Designing a minibinder against the antiterminator LoaP

Our target was LoaP from Eubacteriales, a transcription antiterminator, though the sequence used may cover only one domain. Its site ran across helices, strands and loops, with exposed hydrophobic side chains set among charged ones.

Here is the target: MWYVVQVRTGDELKIAERLQREVKTDDEEIFVPLYERRKCIRGENKKVTSTLFPGYIFFQTNDVEGMYRRLVKINAFTKILMTGDVYTPISSDEERFLRILMGDDFVVEQSVGVIEGDQVFVKYGPLCGLEGNIVKINRHKRIAIIRADFMGGSREIKVGLEIIDKKPAITEKQ

And here is the starting binder, 82 residues long: NEEELEEIKDEFAEHMIRQLSALRNQLDEKIEKLKKKGKDKEALEKFKDLKIFVDGVMLIFNKLYRKFFSKRIDKVLEEEEQ

Backbone model:
């Protein structure tokens, strides 16, 4: 019951806000998944958000054909990319995974972890127990790249992960 | 004391999330094997149903975990800045 439409990257929030006002019904949701991380701005660490899936707007509906007709009526100024099918369904499996990863506000909260030897251990946040999905970590940017299924394929997405400690492998300490 | 109780709650929540995630991963592997074989559609549907149940438990637990421990994340990160 989740579907996606593609827009120009960078226009997701603006277009989604307009669709929320003019297109959705009370039984529908229109949203843009975000992830949260800390960024140093003028010497202060502040929480910032970025799109989880750049170029995509999500909508939840039980009537995708009705939703599509309403999208077509306003497409001249929304600039939705109209190639082939306008909307792409998200599988129930993918939807459940994304619901586990995000909160009710559709934001993936920043996780906190440690590195021990070659392994990451997430202490707090949505990546806890998902270390096997982590492809790489950029400690400077406080970002983890994770592998997730999306629209029938495997995709790498960015989420917030702050490493607060780095330790050598513990097998030599025992 | 309150700090010791919070640490026990954190350790319990982490343990439970890890056990649920491990079970979810095992179910994913089993479902993929049954899909490749293509012979036992009844078993495939039973494991898919069990995965849906485990995902539901994970979702509820993650909502409670985030609500109870969100302040702990902020506190830990503030302490790292000092």
């Amino acid at each position: 019951m989740w579907y996606v439409v593609q827009v120009r990257t960078g226009d997701e929030l603006k277009i989604a806000e307009r669709l929320q006002r003019e297109v959705k019904t009370d039984d529908e949701e229109i949203f843009v998944p975000l992830y949260e991380r800390r960024k140093c701005i003028r010497g202060e660490n502040k929480k910032v958000t970025s799109t989880l899936f750049p170029g995509y707007i999500f909508f939840q509906t039980n009537d995708v054909e009705g939703m599509y007709r309403r999208l077509v009526k306003i497409n001249a100024f929304t600039k939705i990319l109209m190639t082939g099918d306008v909307y792409t369904p998200i599988s129930s499996d993918e939807e459940r995974f994304l619901r586990i990863l995000m909160g009710d506000d559709f934001v993936v909260e920043q996780s906190v972890g440690v590195i021990e030897g070659d392994q990451v251990f997430v202490k707090y946040g949505p990546l806890c127990g998902l270390e096997g999905n982590i492809v790489k970590i950029n400690r400077h940017k406080r970002i983890a790249i994770i592998r997730a299924d999306f629209m029938g394929g495997s995709r790498e997405i960015k989420v917030g992960l702050e490493i607060i400690d780095k330790k050598p492998a513990i097998t030599e300490k025992q | 004391n309150e700090e010791e109780l919070e640490e026990i709650k954190d350790e319990f929540a982490e343990h439970m999330i890890r056990q649920l995630s491990a079970l979810r991963n095992q179910l994913d592997e089993k479902i993929e094997k049954l899909k490749k074989k293509g012979k036992d559609k009844e078993a495939l549907e039973k494991f898919k149903d069990l995965k849906i149940f485990v995902d539901g438990v994970m979702l509820i637990f993650n909502k409670l975990y985030r609500k109870f421990f969100s302040k702990r994340i902020d506190k830990v990160l503030e302490e790292e800045e000092q």

All the structures and outcomes you will meet are a model's predictions, plausible but never checked by experiment.

The binder's first helix lay by target Phe121, Cys128 and Glu131. Its second stretched from target Arg96 and Ile100, past Glu109 and Tyr124, to Arg38. Each variant put mutations into the best design so far, initially the starting binder, and was compared with it.

1. We begin in the first helix with p.Glu14Asn/p.Arg24Phe. Glu14 had grazed target Phe121, Val122 and Cys128, while Arg24 brushed target Asp93, Phe97 and Ile100. The modelled interface deteriorated sharply, leaving no reliable placement for the binder. Such light contacts do not explain so large a loss.

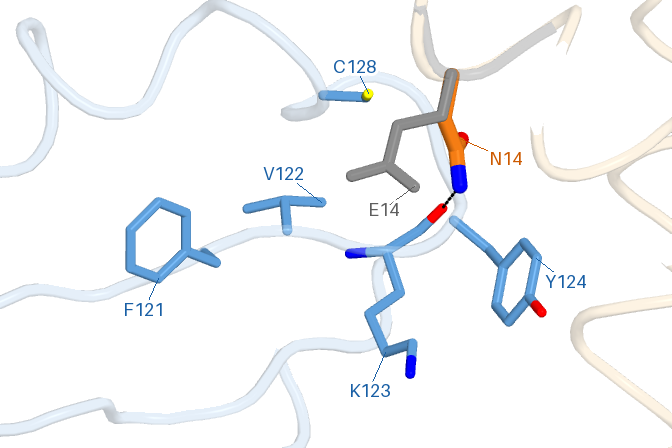
Binder p.Glu14Asn near target Phe121, Val122 and Cys128, with the old side chain gray, the new one orange and target residues blue. Each close-up shows one of several predicted models, with close polar atoms joined by dashes; the discussion ignores those that don't recur across predictions.

2. Next came p.Arg18Asn/p.Ile73Lys. Arg18 had rested against target Phe121 and Cys128, hydrogen-bonded to the Val122 backbone and formed a salt bridge with Glu131. Ile73, in the second helix, had touched target Val112 and Tyr124. This variant greatly underperformed in silico, and its position was uncertain. Asparagine was probably too short to replace arginine's contacts, though the lysine may also have mattered.

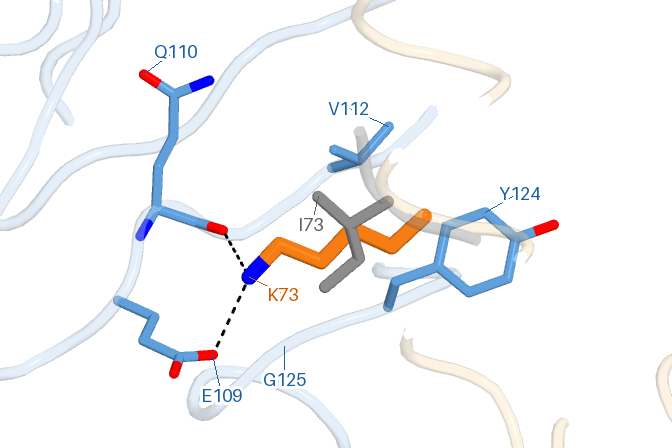
Binder p.Ile73Lys beside target Glu109, Val112 and Tyr124.

3. With p.Arg18His/p.Glu81Gln, the same arginine changed alongside Glu81, which had paired with target Arg38 and hydrogen-bonded to Asn45. The modelled interaction got weaker. His18 touched only target Cys128, and Gln81 only target Asn45. A salt bridge had vanished from each helix, and either loss could account for the result.

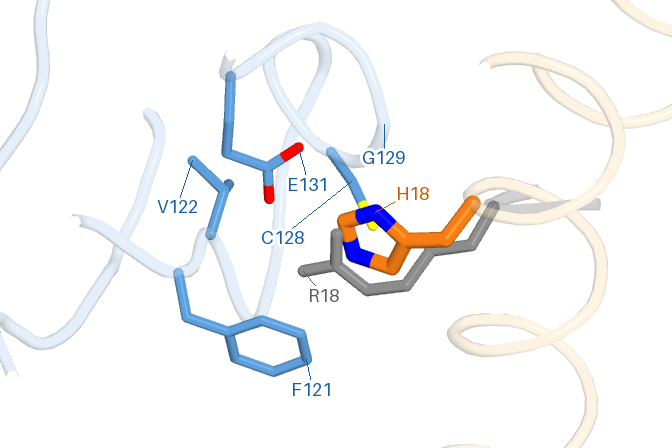
Binder p.Arg18His among target Phe121, Cys128 and Glu131.

4. Now consider p.Lys51Arg/p.Asn62Glu in the second helix. Lys51 had bridged to target Asp93, close to the like-charged Arg96, and Asn62 had hydrogen-bonded to the target's Ile100 backbone. The pair was predicted to diminish binding severely, and no dependable complex emerged. Glutamate cannot donate a hydrogen bond to a backbone carbonyl as asparagine can, which offers one explanation.

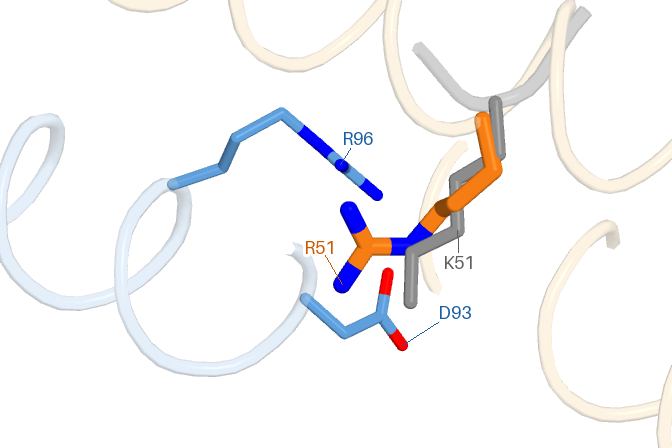
Binder p.Lys51Arg, overlaid on the earlier design's pose, near target Asp93 and Arg96.

5. In p.Tyr65Ser/p.Arg66Glu, the tyrosine had no lasting target partner, whereas Arg66 had bonded to the target's Met102 backbone and lain against Gly103. The modelled interaction became much weaker, with no trustworthy arrangement. Reversing the charge near target Asp104 and Asp105 may have introduced repulsion.

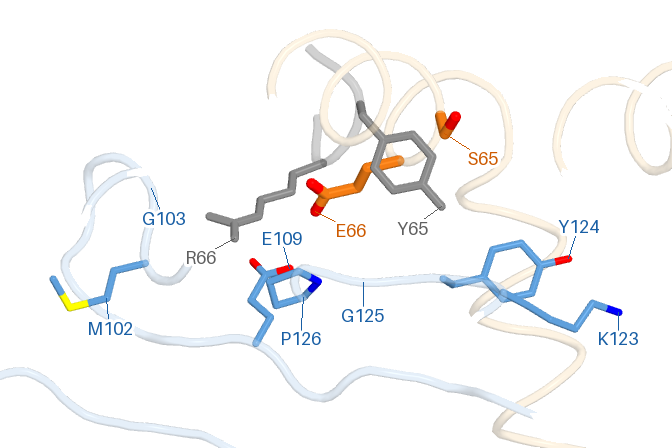
Binder p.Tyr65Ser/p.Arg66Glu with target Met102, Gly103, Glu109 and Tyr124.

6. The mutations p.Ile52Tyr/p.Tyr65Leu/p.Glu80Trp were spread along the second helix. Ile52 had touched target Arg96, Glu80 had touched target Ile164, and Tyr65 lacked a regular contact. In silico, the variant underperformed by a wide margin and could not be placed with confidence. The new aromatic rings may have been too bulky.

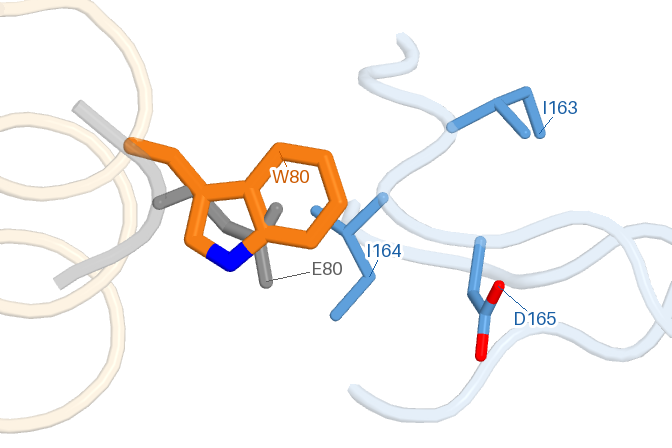
Binder p.Glu80Trp beside target Ile163, Ile164 and Asp165.

7. Then came p.Arg18Phe/p.Arg24Ile/p.Leu77Tyr. Arg18 had held target Val122 and Glu131, Arg24 had skimmed the target helix around Phe97, and Leu77 had nestled among target Arg38, Val112 and Glu162. The modelled interface deteriorated greatly, giving no clear geometry. Phenylalanine offers none of arginine's polar bonds, a plausible cost, although any of the three could have contributed.

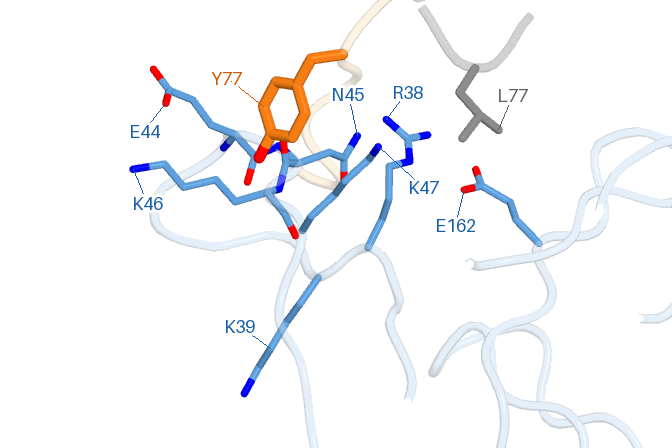
Binder p.Leu77Tyr, laid onto the earlier design's pose, near target Arg38, Lys47 and Glu162.

8. The pair p.Lys51Asp/p.Glu81Ile changed opposite ends of the interface, where Lys51 had paired with target Asp93 and Glu81 with target Arg38. Predicted binding diminished steeply, and the binder found no convincing position. Neither replacement could keep its salt bridge, and the new aspartate might have repelled target Asp93.

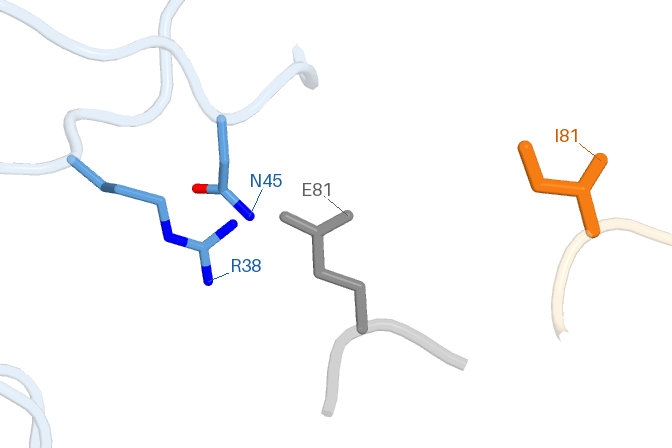
Binder p.Glu81Ile, overlaid on the earlier design's pose, beside target Arg38 and Asn45.

9. Take p.Asp55Glu/p.Met58Ile/p.Tyr65Pro. Asp55 had formed a salt bridge with target Arg96, both it and Met58 had touched target Ile100, and Tyr65 had no consistent partner. The variant heavily underperformed in silico, leaving its contacts unresolved. Proline could have disrupted the helix, but its effect cannot be separated from the other changes.

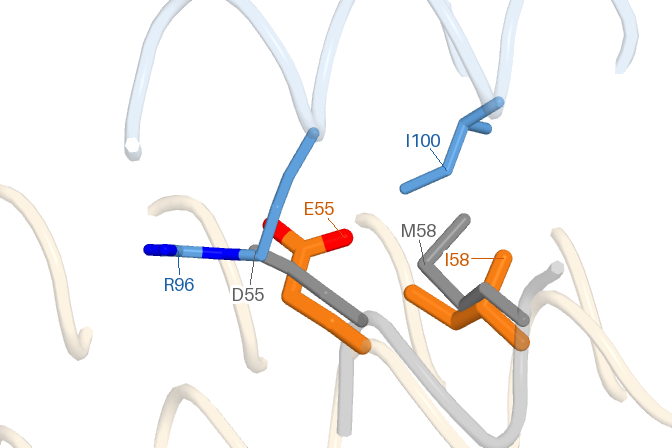
Binder p.Asp55Glu/p.Met58Ile, laid onto the earlier design's pose, with target Arg96 and Ile100.

10. In p.Leu59Ile/p.Ile73Arg, the leucine had leaned on target Arg99, and the old isoleucine on target Val112 and Tyr124. The modelled interface improved greatly, making this the best design so far. Ile59 touched target Arg96, Arg99 and Ile100. Arg73 kept the old packing and, despite target Lys47 nearby, added salt bridges to Glu36 and Glu109 and a hydrogen bond to the Gln110 backbone. Binder Asp74 lost its bridge to that lysine. Arginine's long stem and charged tip probably suited a hydrophobic patch edged with acids, though Ile59 may share the credit. Both mutations were carried forward.

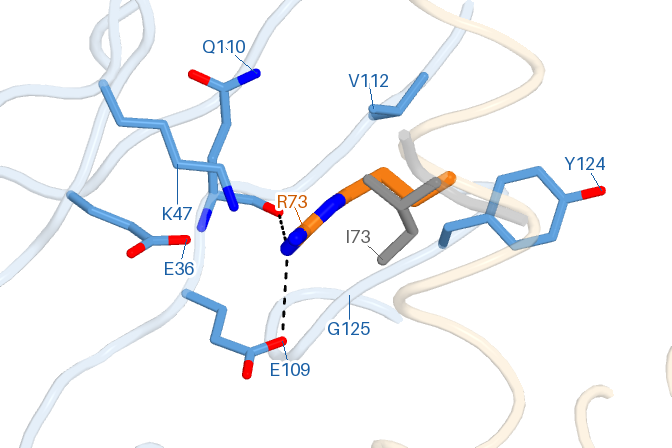
Binder p.Ile73Arg among target Glu36, Glu109, Gln110, Val112 and Tyr124.

11. On that background came p.Ala43Leu/p.Asp55Glu/p.Asn62Lys. Ala43 had no persistent contact, Asp55 had paired with target Arg96, and Asn62 had bonded to the target's Ile100 backbone. The modelled interaction got far weaker, without a credible docking arrangement. Perhaps the longer side chains at 55 and 62 fitted poorly against the target helix.

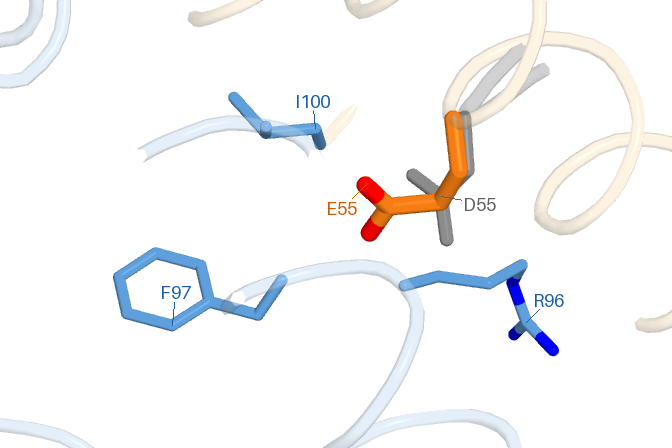
Binder p.Asp55Glu, overlaid on the earlier design's pose, near target Arg96, Phe97 and Ile100.

12. Now take p.Glu6Asn/p.Phe69Ile/p.Ser70Arg. Glu6, in the first helix, had no regular partner, Phe69 had touched target Tyr124, and Ser70 had hydrogen-bonded to target Glu109. The combination was predicted to boost binding, and all three joined the best design so far. Asn6 remained unengaged, Ile69 kept the tyrosine contact, and Arg70 formed a salt bridge with target Glu109. Binder Arg66 exchanged its bond to target Met102 for a bridge to Asp105. Better charge matching with this acidic loop was a likely contributor.

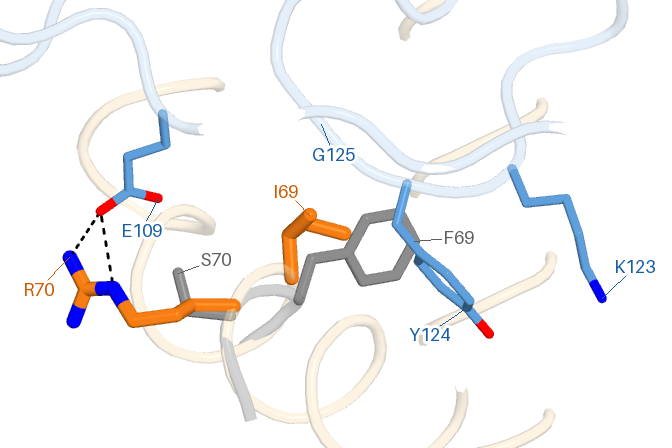
Binder p.Phe69Ile/p.Ser70Arg beside target Glu109 and Tyr124.

13. With p.Arg70Met/p.Arg73Ala, we stay in that region. Arg70 had paired with target Glu109, while Arg73 had engaged target Glu36, Gln110, Val112 and Tyr124. The variant underperformed in silico. Met70 merely rested against target Glu109, Ala73 kept only target Tyr124, and binder Asp10 lost its hydrogen bond to that tyrosine. Removing both salt bridges probably explained the decline.

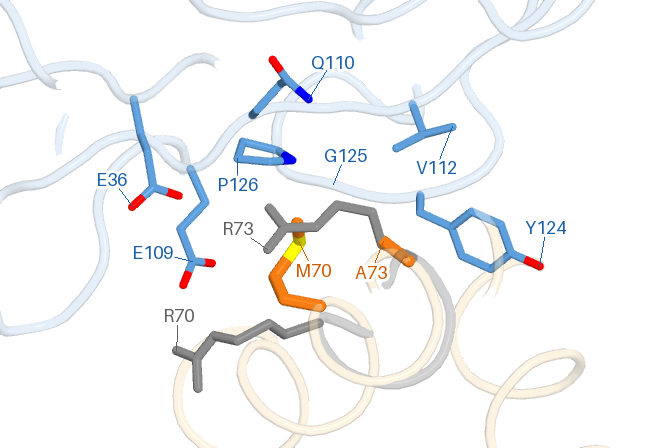
Binder p.Arg70Met/p.Arg73Ala with target Glu36, Glu109, Val112 and Tyr124.

14. Next, p.Asp55Ser/p.Asn62Asp changed the residues that had held target Arg96 and the Ile100 backbone. The modelled interface deteriorated markedly. The binder sat differently, with Ser55 against target Val112 and Asp62 bridging to target Arg38. That shift suggested that one or both original residues helped align the binder along the target helix.

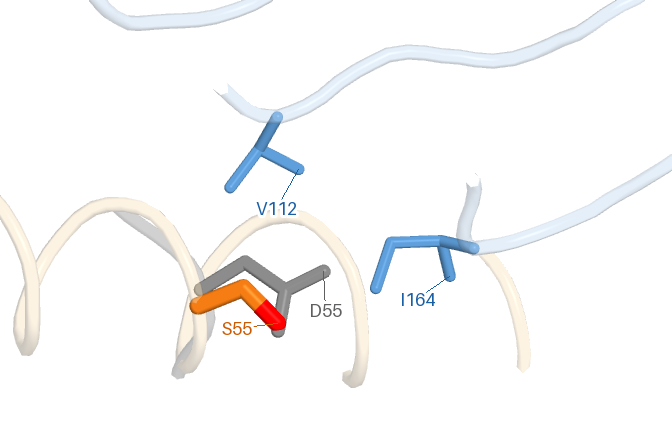
Binder p.Asp55Ser near target Val112 and Ile164, with the old binder laid onto the new pose.

15. In p.Ile69Val/p.Arg73Trp/p.Glu80Arg, Ile69 and Arg73 had shared target Tyr124, the arginine also bonding to target Glu36 and Gln110, and Glu80 had touched target Ile164. The modelled interaction weakened. Val69 still met the tyrosine, and Trp73 lay against target Val112, Lys123 and Tyr124 without the polar bonds. Arg80 bridged to target Glu162 but approached the like-charged Arg38. The new contacts apparently could not make up for those lost, which included binder Arg66's bridge to target Asp105.

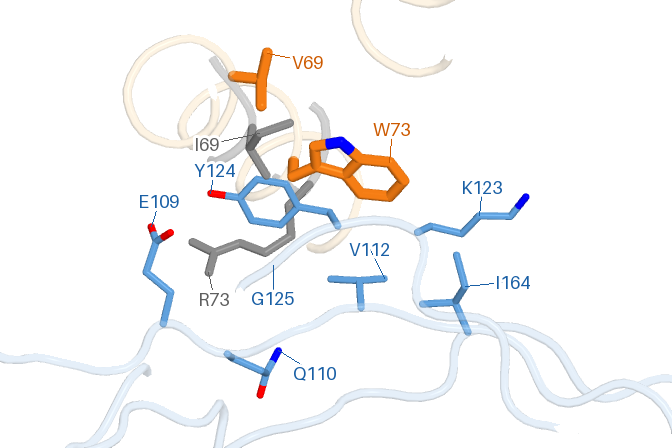
Binder p.Ile69Val/p.Arg73Trp beside target Val112, Lys123 and Tyr124.

16. Consider p.Asn62Lys/p.Leu77Trp. Asn62 had bonded to the target's Ile100 backbone, and Leu77 had sat among target Arg38, Val112 and Glu162. These mutations were predicted to diminish binding substantially. Lys62 still touched target Ile100 but bonded to the Pro126 backbone instead, while Trp77 met target Arg38 and Lys47. Binder positions 73 and 77 both lost target Val112, suggesting that the larger residues disturbed the fit.

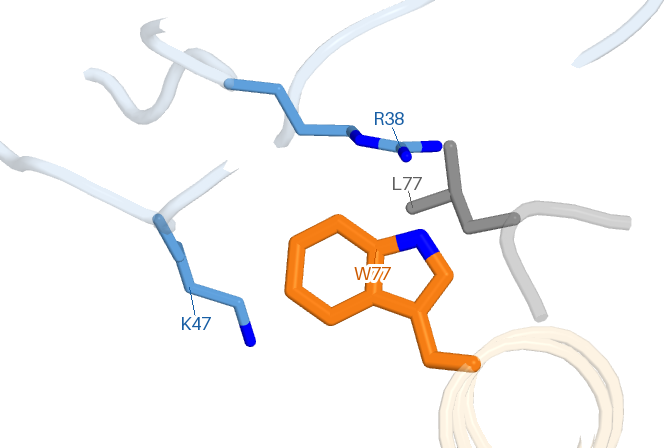
Binder p.Leu77Trp near target Arg38 and Lys47, with the old binder laid onto the new pose.

17. The pair p.Arg18His/p.Arg73Ile replaced the arginines that had bridged to target Glu131 and Glu36, respectively. The variant strongly underperformed in silico. His18 only grazed target Val122 and Cys128, and Ile73 retained just the packing against target Val112 and Tyr124. Losing a salt bridge and a backbone hydrogen bond from each helix was the likely cause.

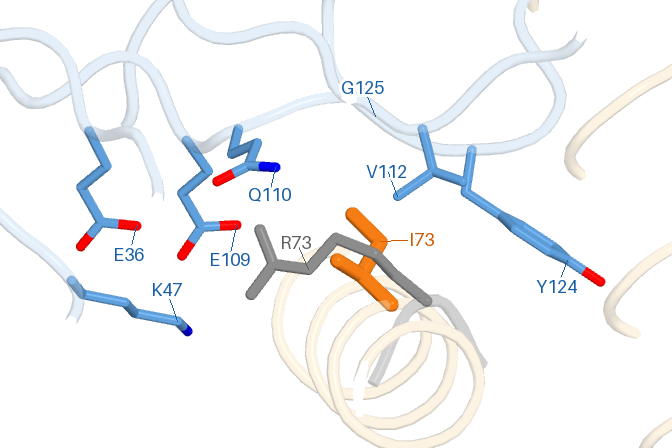
Binder p.Arg73Ile among target Glu36, Glu109, Val112 and Tyr124.

18. With p.Arg24Trp/p.Arg72Asn, each helix changed again. Arg24 had rested on target Ile100, and Arg72 on target Tyr124. The modelled interface deteriorated severely, and the binder's placement became unreliable. Crowding by tryptophan or lost positive charge might have contributed, but the contacts do not settle it.

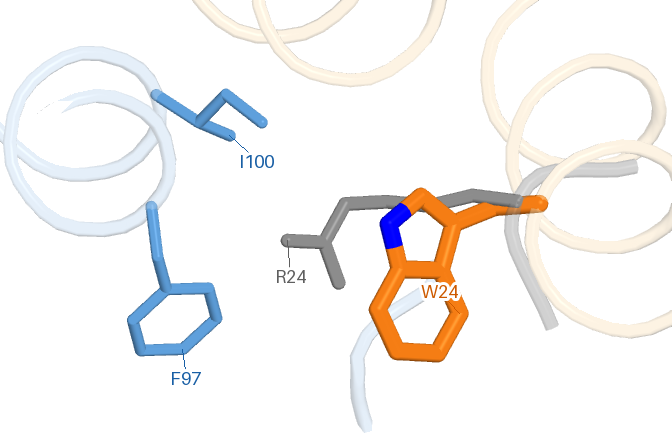
Binder p.Arg24Trp, overlaid on the earlier design's pose, beside target Phe97 and Ile100.

The best design overall was variant 12, carrying p.Glu6Asn/p.Leu59Ile/p.Phe69Ile/p.Ser70Arg/p.Ile73Arg. It far outperformed the starting binder in silico, with a confidently predicted interface.

Here is its sequence: NEEELNEIKDEFAEHMIRQLSALRNQLDEKIEKLKKKGKDKEALEKFKDLKIFVDGVMIIFNKLYRKFIRKRRDKVLEEEEQ

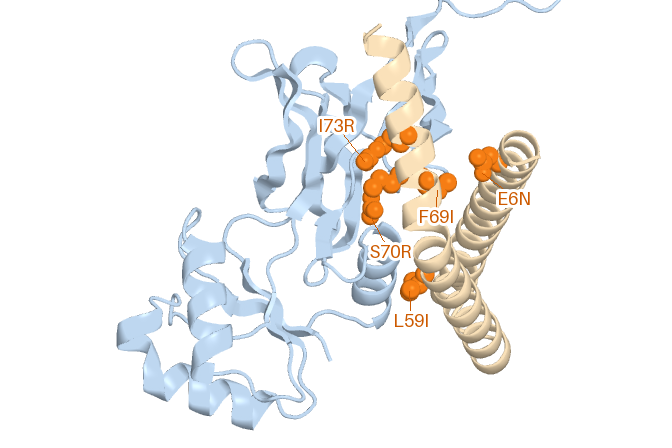
The whole final complex, with the target pale blue, the binder pale orange and side chains that differ from the start as orange spheres.

So what does this target want? Because mutations always came in groups, advice on single positions is an inference. The predictions favor binder arginines that reach the target's acids: Arg18 for Glu131, Arg66 and Arg70 for the loop bearing Asp105 and Glu109, and Arg73 for Glu36. At 18 and 73, arginine also supplied hydrophobic packing and a backbone hydrogen bond. Against target Arg96 and Ile100, they favor the binder's short, polar Asp55 and Asn62 flanking hydrophobic Met58 and Ile59. Farther along, they favor binder Ile69 by target Tyr124, a leucine at 77 by target Val112, and an acid at 81 facing target Arg38.

The same predictions argue against replacing binder Arg18 or Asp55, putting a charge at 62, reversing the charge at 51 or 66, or making 73 neutral. They also disfavor hydrophobic replacements at 24, aromatic bulk at 77 and proline within the second helix.